Biochemist: Which surface of the target, the electron transfer DM13 protein from Pseudomonadota, does this nanobody cover?

The target sequence is MLEEKAQSALFTAELTRGLKGSDFLHWGEGTISVSTTEIVHEGKLAPGPDYMVYLTNEFVEDEAEFEVIKDQARLIGPVKTFGGFLLSVPEGVDVNAHTTVVVWCESFGEFITAAKYR

The starting nanobody is AVQLQASGGGFVQPGGSLRLSCAASGFTFGIAVMGWFRQAPGKEREFVSYIYIREGITYYEDSVKGRFTISRDNSKNTVYLQMNSLRAEDTATYYCAAAVYDSRIRKLLFYWGQGTQVTVSS

Predicted starting complex, target first:
Amino acid sequence: MLEEKAQSALFTAELTRGLKGSDFLHWGEGTISVSTTEIVHEGKLAPGPDYMVYLTNEFVEDEAEFEVIKDQARLIGPVKTFGGFLLSVPEGVDVNAHTTVVVWCESFGEFITAAKYR
Amino acid sequence: AVQLQASGGGFVQPGGSLRLSCAASGFTFGIAVMGWFRQAPGKEREFVSYIYIREGITYYEDSVKGRFTISRDNSKNTVYLQMNSLRAEDTATYYCAAAVYDSRIRKLLFYWGQGTQVTVSS
């Protein structure tokens, strides 16, 4: 299922644990695949509450950087699984207008991870 | 000074149980995130379980889910890991860890205890 959806992607990127904002509570690993209709993650995320995925126009590596641009970020949807996810791209969102997938903890205002896909 | 003192490790047969304890001091216990990581020889340290102390929200690595239970006792500033149905692959040094937000520098600070050995073997 995830593998099949990932194969139809326009862009791919890798989540790595080496970001400026990464720590033992905040990390991701594996492949992000972006299509016009879906965003697919194959890998793992550090578990935590209330994760939301955003698309941004600039690559960000920590909480401070994301907070600067969050007003311009496009919300994709919530993530409740930490061993891979599939999210539909909302109508009106153009993945070609953005560069970066960001995973954010909404309740605590914490950066989880990000990957630049174009 | 932050101190995390882990205890309760030992030698046990497969299918057995152990309870690890981690007594914490030097920070506000009730707002920390605390948990357990483990490292077998030649492997990277891996996540086992952690608990958001204030909220009581818990998370588990998939391979221990249903067998291990993390809990806290706020009156003793202690977290516990109850490990049931132990398997040989659970053999590792287990480390207690804490994440504590320092509002002055607006950063999480991370602390590790000394490890306690868990050996599961016939």

Structural biologist: A patch made mostly of loops. Target F24 and L25 meet the binder's framework and CDRs, while target P47, G48 and P49 lie against the CDR2 tyrosines. Numbering runs sequentially along each chain, without an antibody scheme. All structures and binding effects here come from computation, not measurement.

Biochemist: Should I expect R106P to boost binding?

Structural biologist: No, expect essentially no change. Neither arginine nor proline at this CDR3 position makes lasting contact with the target. The starting design stays.

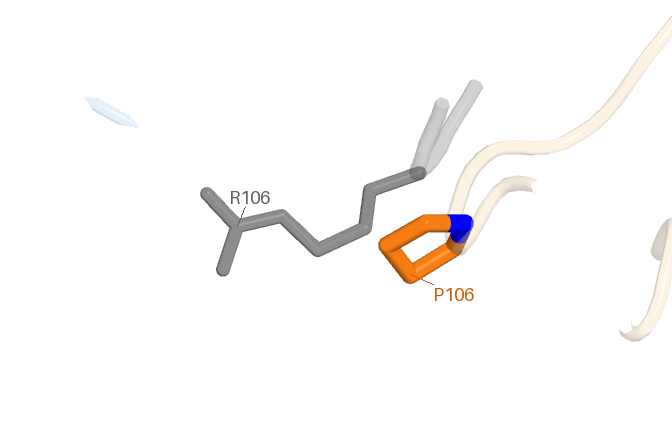
Binder R106P, old side chain gray and new orange, with no target residue (otherwise blue) near enough to draw. Each close-up shows one of several predicted models, with close polar atoms joined by dashes; the description keeps to bonds found in a majority of the models.

Biochemist: Does Y50W/A97F/F110I improve, impair or maintain binding?

Structural biologist: It likely impairs it. Binder W50 still meets target L25 and P47, but lacks the tyrosine's hydrogen bond to the P47 backbone. Binder F97 and I110 keep contact with target F24, though I110 loses D23, and binder L108 gains target L25. The missing bond may matter, but the substitutions cannot be judged separately.

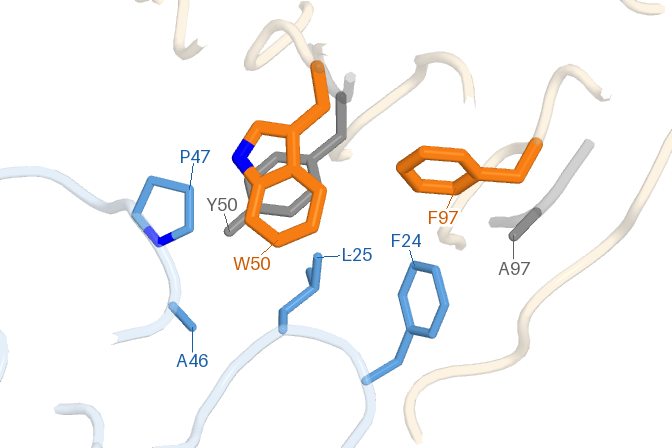
Binder Y50W/A97F with target F24, L25 and P47.

Biochemist: Is binding lower or higher after Y52I?

Structural biologist: Lower, in the prediction. Binder Y52 in CDR2 rests against target P49 and F108, whereas isoleucine finds no stable partner, probably for lack of reach. Binder Y59 also loses its hydrogen bond to the target's G48 backbone.

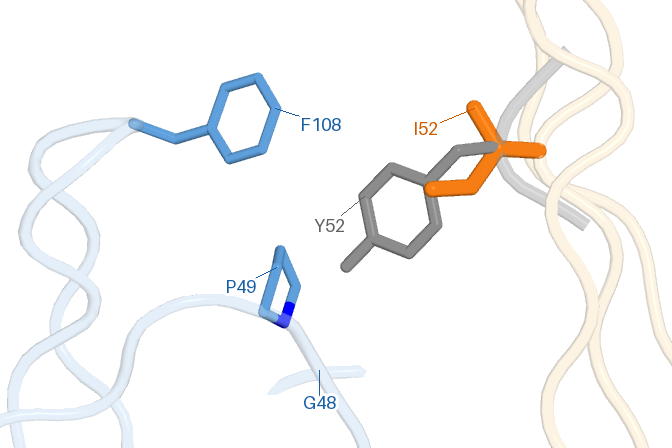
Binder Y52I with target G48, P49 and F108.

Biochemist: Would Y52M/Y59H/F110R make a stronger or weaker binder?

Structural biologist: Much weaker is the expectation. The original rings cover target P47 to P49, F82, F108, D23 and F24. Replacing them together plausibly removes too much packing, but the variant cannot be placed reliably, so its contacts are unknown.

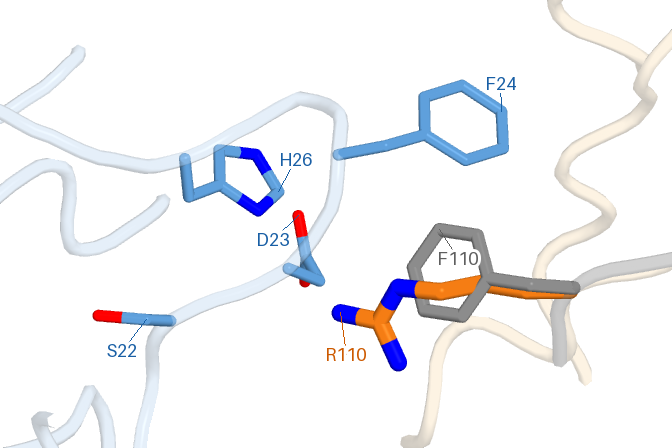
Binder F110R, overlaid on the earlier pose, with target D23, F24 and H26.

Biochemist: Does Y59M show enhanced affinity over the starting design?

Structural biologist: Yes, predicted affinity is enhanced. Binder Y59 touches target P47, G48, P49 and F82 and bonds to the G48 backbone; methionine lies against target W27 and P47 in a shifted pose. Binder F47 and Y50 trade packing on target P47 for F24. The flexible side chain may permit a better overall fit, though the contacts don't clearly explain the gain. This becomes the best design so far.

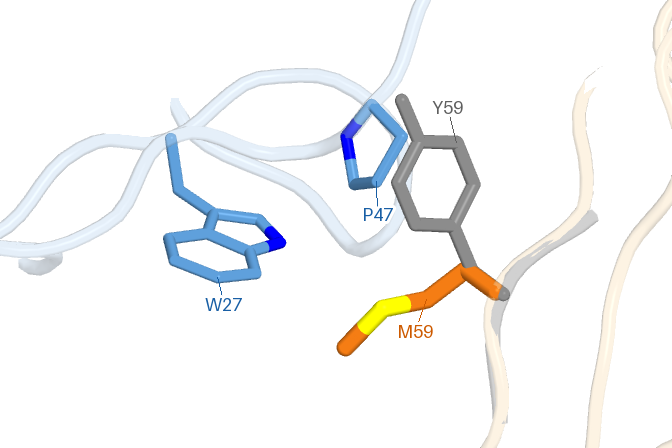
Binder Y59M, with the old binder overlaid on the new pose, beside target W27 and P47.

Biochemist: What is the expected outcome of adding G30S?

Structural biologist: Likely comparable binding. This CDR1 position has no persistent target contact as glycine or serine, and the substitution is not kept.

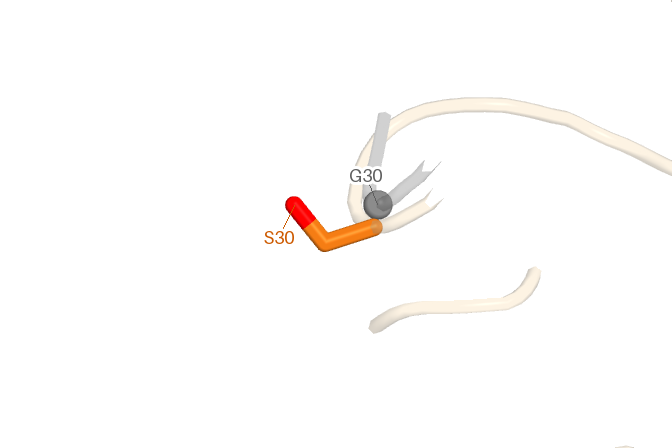
Binder G30S, with no target residue near enough to draw.

Biochemist: Should I expect a boost from I57T?

Structural biologist: No, expect a steep decline. In the M59 design, binder I57 in CDR2 lies across target P47, G48 and P49. Smaller, polar threonine presumably covers those prolines poorly, though no dependable binding geometry emerges to confirm it.

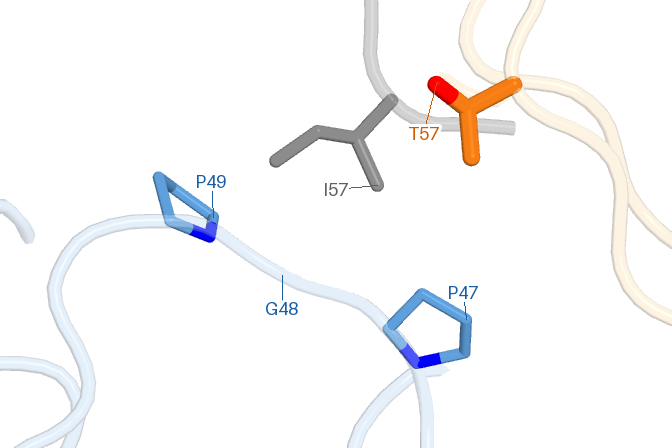
Binder I57T with target P47, G48 and P49.

Biochemist: Would you estimate that V33I improves, impairs or maintains binding?

Structural biologist: It likely maintains it. Either CDR1 side chain touches target L25. The pose moves: binder Y52 gains a hydrogen bond to target E110 and binder E55 reaches target F108, while binder F47 and Y50 leave target F24. Gains and losses may cancel, and valine stays.

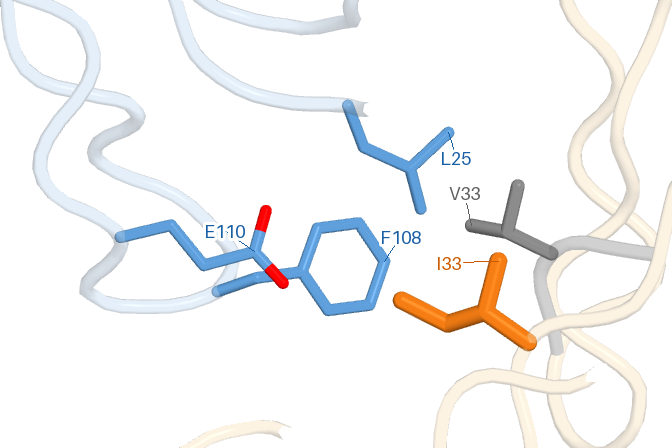
Binder V33I with target L25, F108 and E110.

Biochemist: After G30S/A32R/M59Y, is binding lower or higher?

Structural biologist: Higher, as modelled. In CDR1, binder A32 has no steady partner, but arginine reaches target F108 and forms a salt bridge with target E110. Binder S30 stays out of contact. The pose shifts, and the restored Y59 recovers its original packing and backbone bond. Arginine is a plausible contributor, although this design does not isolate it. All three substitutions carry forward.

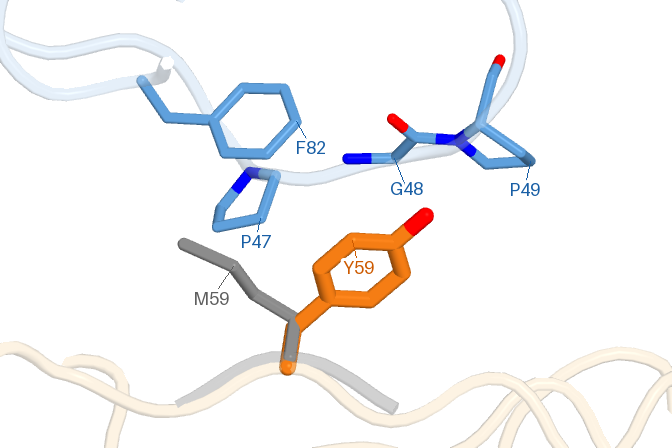
Binder M59Y, with the old binder overlaid on the new pose, beside target P47, G48, P49 and F82.

Biochemist: With T58I, would you call the binder stronger or weaker?

Structural biologist: Stronger, by prediction. Neither residue at this CDR2 position holds onto the target, so the effect seems indirect. Binder R45 gains target F24 and binder F47 gains target W27, while binder A97 and F110 lose F24. That exchange offers no clear explanation, but this is now the best design so far.

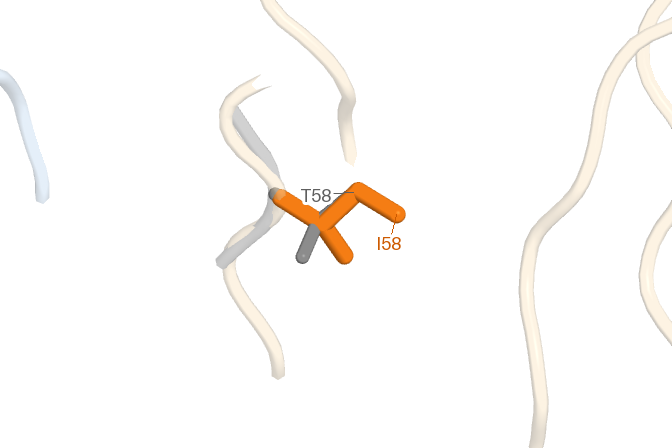
Binder T58I, with no target residue near enough to draw.

Biochemist: Does Y50Q enhance affinity over that design?

Structural biologist: No, computed affinity is greatly diminished. Glutamine keeps the hydrogen bond to the target's P47 backbone but loses the ring's packing against L25 and P47. A new salt bridge from binder E61 to target K44 does not rescue it, which suggests that the ring's nonpolar surface matters.

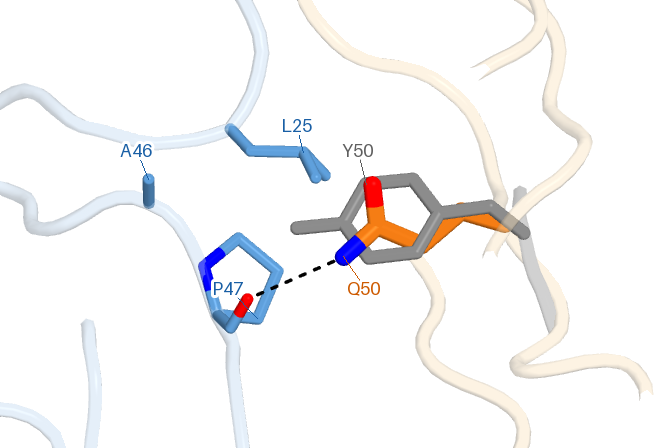
Binder Y50Q with target L25, A46 and P47.

Biochemist: How should A99V compare with the best design so far?

Structural biologist: Likely about the same. Binder A99 in CDR3 only grazes target L25; valine sits against it, and binder F110 regains target F24. The extra contact brings no evident benefit, so alanine stays.

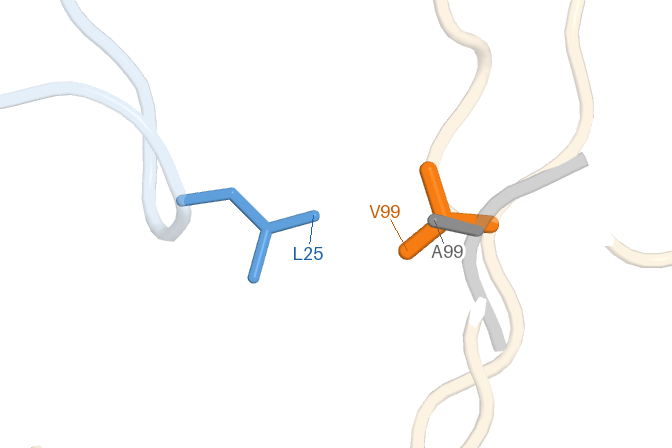
Binder A99V with target L25.

Biochemist: Should Y59N boost binding?

Structural biologist: No, expect a large drop. Asparagine retains target P47 but gives up G48, P49, F82 and the backbone bond. Binder R32 also loses its salt bridge to target E110. Since methionine did well here without that backbone bond, the trouble is probably a short, polar side chain.

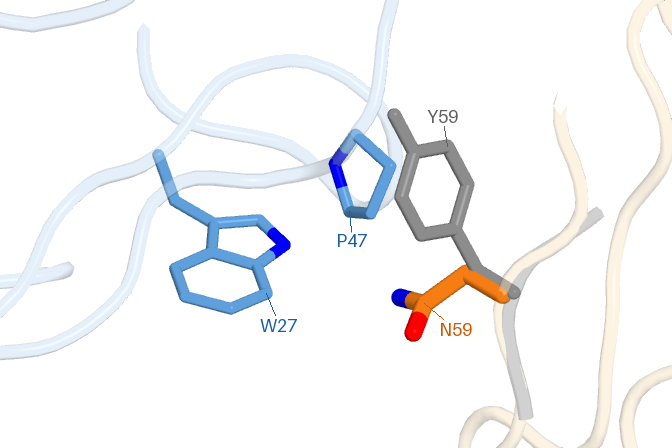
Binder Y59N, with the old binder overlaid on the new pose, beside target W27 and P47.

Biochemist: Does R32M improve, impair or maintain binding?

Structural biologist: It likely impairs it. Methionine still leans on target F108 but cannot pair with the charge of target E110. That points to a useful salt bridge, although binder R45 and F47 also lose target F24 and W27, respectively.

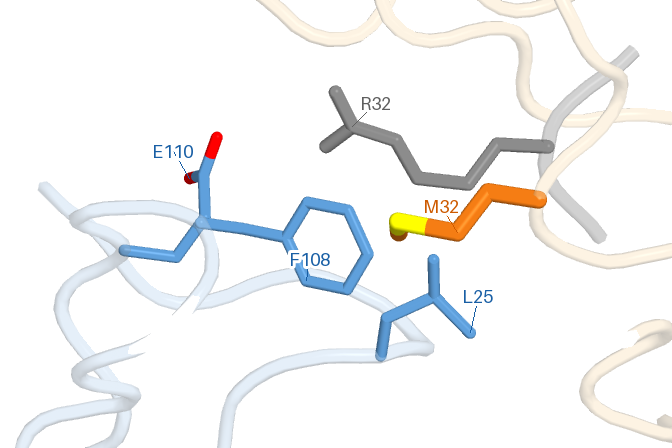
Binder R32M with target L25, F108 and E110.

Biochemist: Is binding lower or higher with Y50G/A99V/F110L?

Structural biologist: Predicted to be far lower. Glycine removes the side chain that engages target L25 and P47, and leucine replaces the ring against target D23 and L25. There is no trustworthy pose to inspect. A99V alone is neutral, so suspicion falls on the other two.

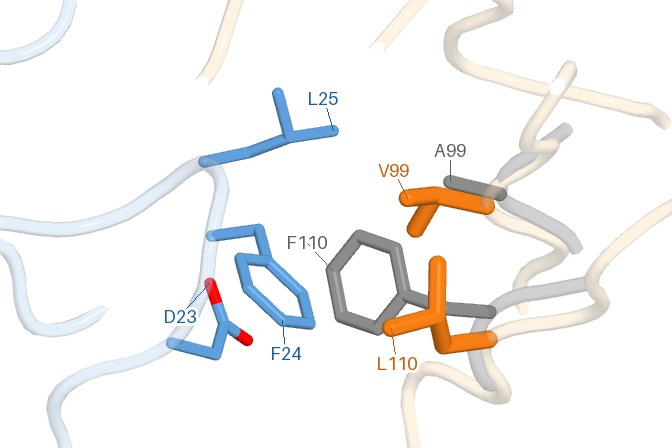
Binder A99V/F110L with target D23, F24 and L25.

Biochemist: Would Y50V/Y52M/F110V give a stronger or weaker binder?

Structural biologist: A far weaker one, as computed. The rings against target D23, L25, P47, P49 and F108 all go, and the binder's placement becomes uncertain. Lost aromatic packing is a reasonable guess, with no single substitution to blame.

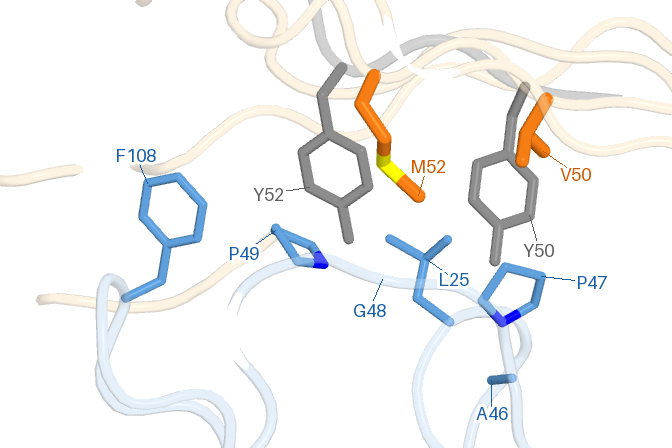
Binder Y50V/Y52M with target L25, P47, P49 and F108.

Biochemist: Which design is best overall?

Structural biologist: The one carrying G30S/A32R/T58I, predicted to bind far better than the start, with a confidently modelled interface.

Its sequence is AVQLQASGGGFVQPGGSLRLSCAASGFTFSIRVMGWFRQAPGKEREFVSYIYIREGIIYYEDSVKGRFTISRDNSKNTVYLQMNSLRAEDTATYYCAAAVYDSRIRKLLFYWGQGTQVTVSS

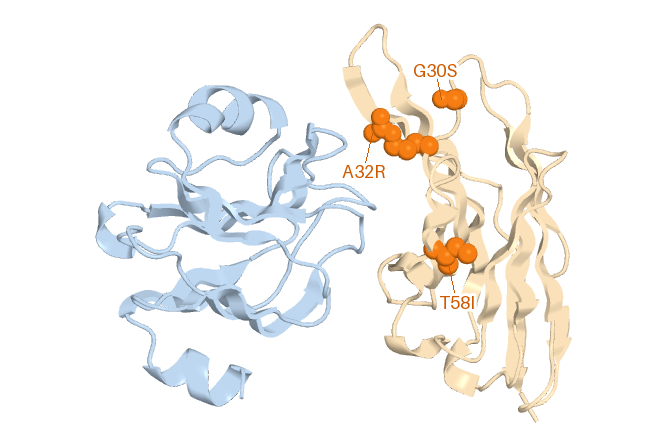
The final complex, target pale blue and binder pale orange, with side chains that differ from the start as orange spheres.

Biochemist: What does this target want from a binder?

Structural biologist: The predictions favor broad, largely aromatic coverage of its loops. Binder Y50 supplies packing on target L25 and P47 plus a backbone bond, and binder Y52 covers target P49 and F108. Binder position 59 suits tyrosine or, in another pose that appears to rely on binder I57, methionine. Binder F37, R45 and W112 surround target F24, while binder V33 and F110 meet target L25.

They also favor arginine at binder position 32, opposite target E110, and isoleucine at 58, for unclear reasons. Slightly more bulk at binder 33 or 99 offers little. They argue against smaller polar residues at binder 50, 57 or 59, isoleucine at 52, and replacing several interface rings at once.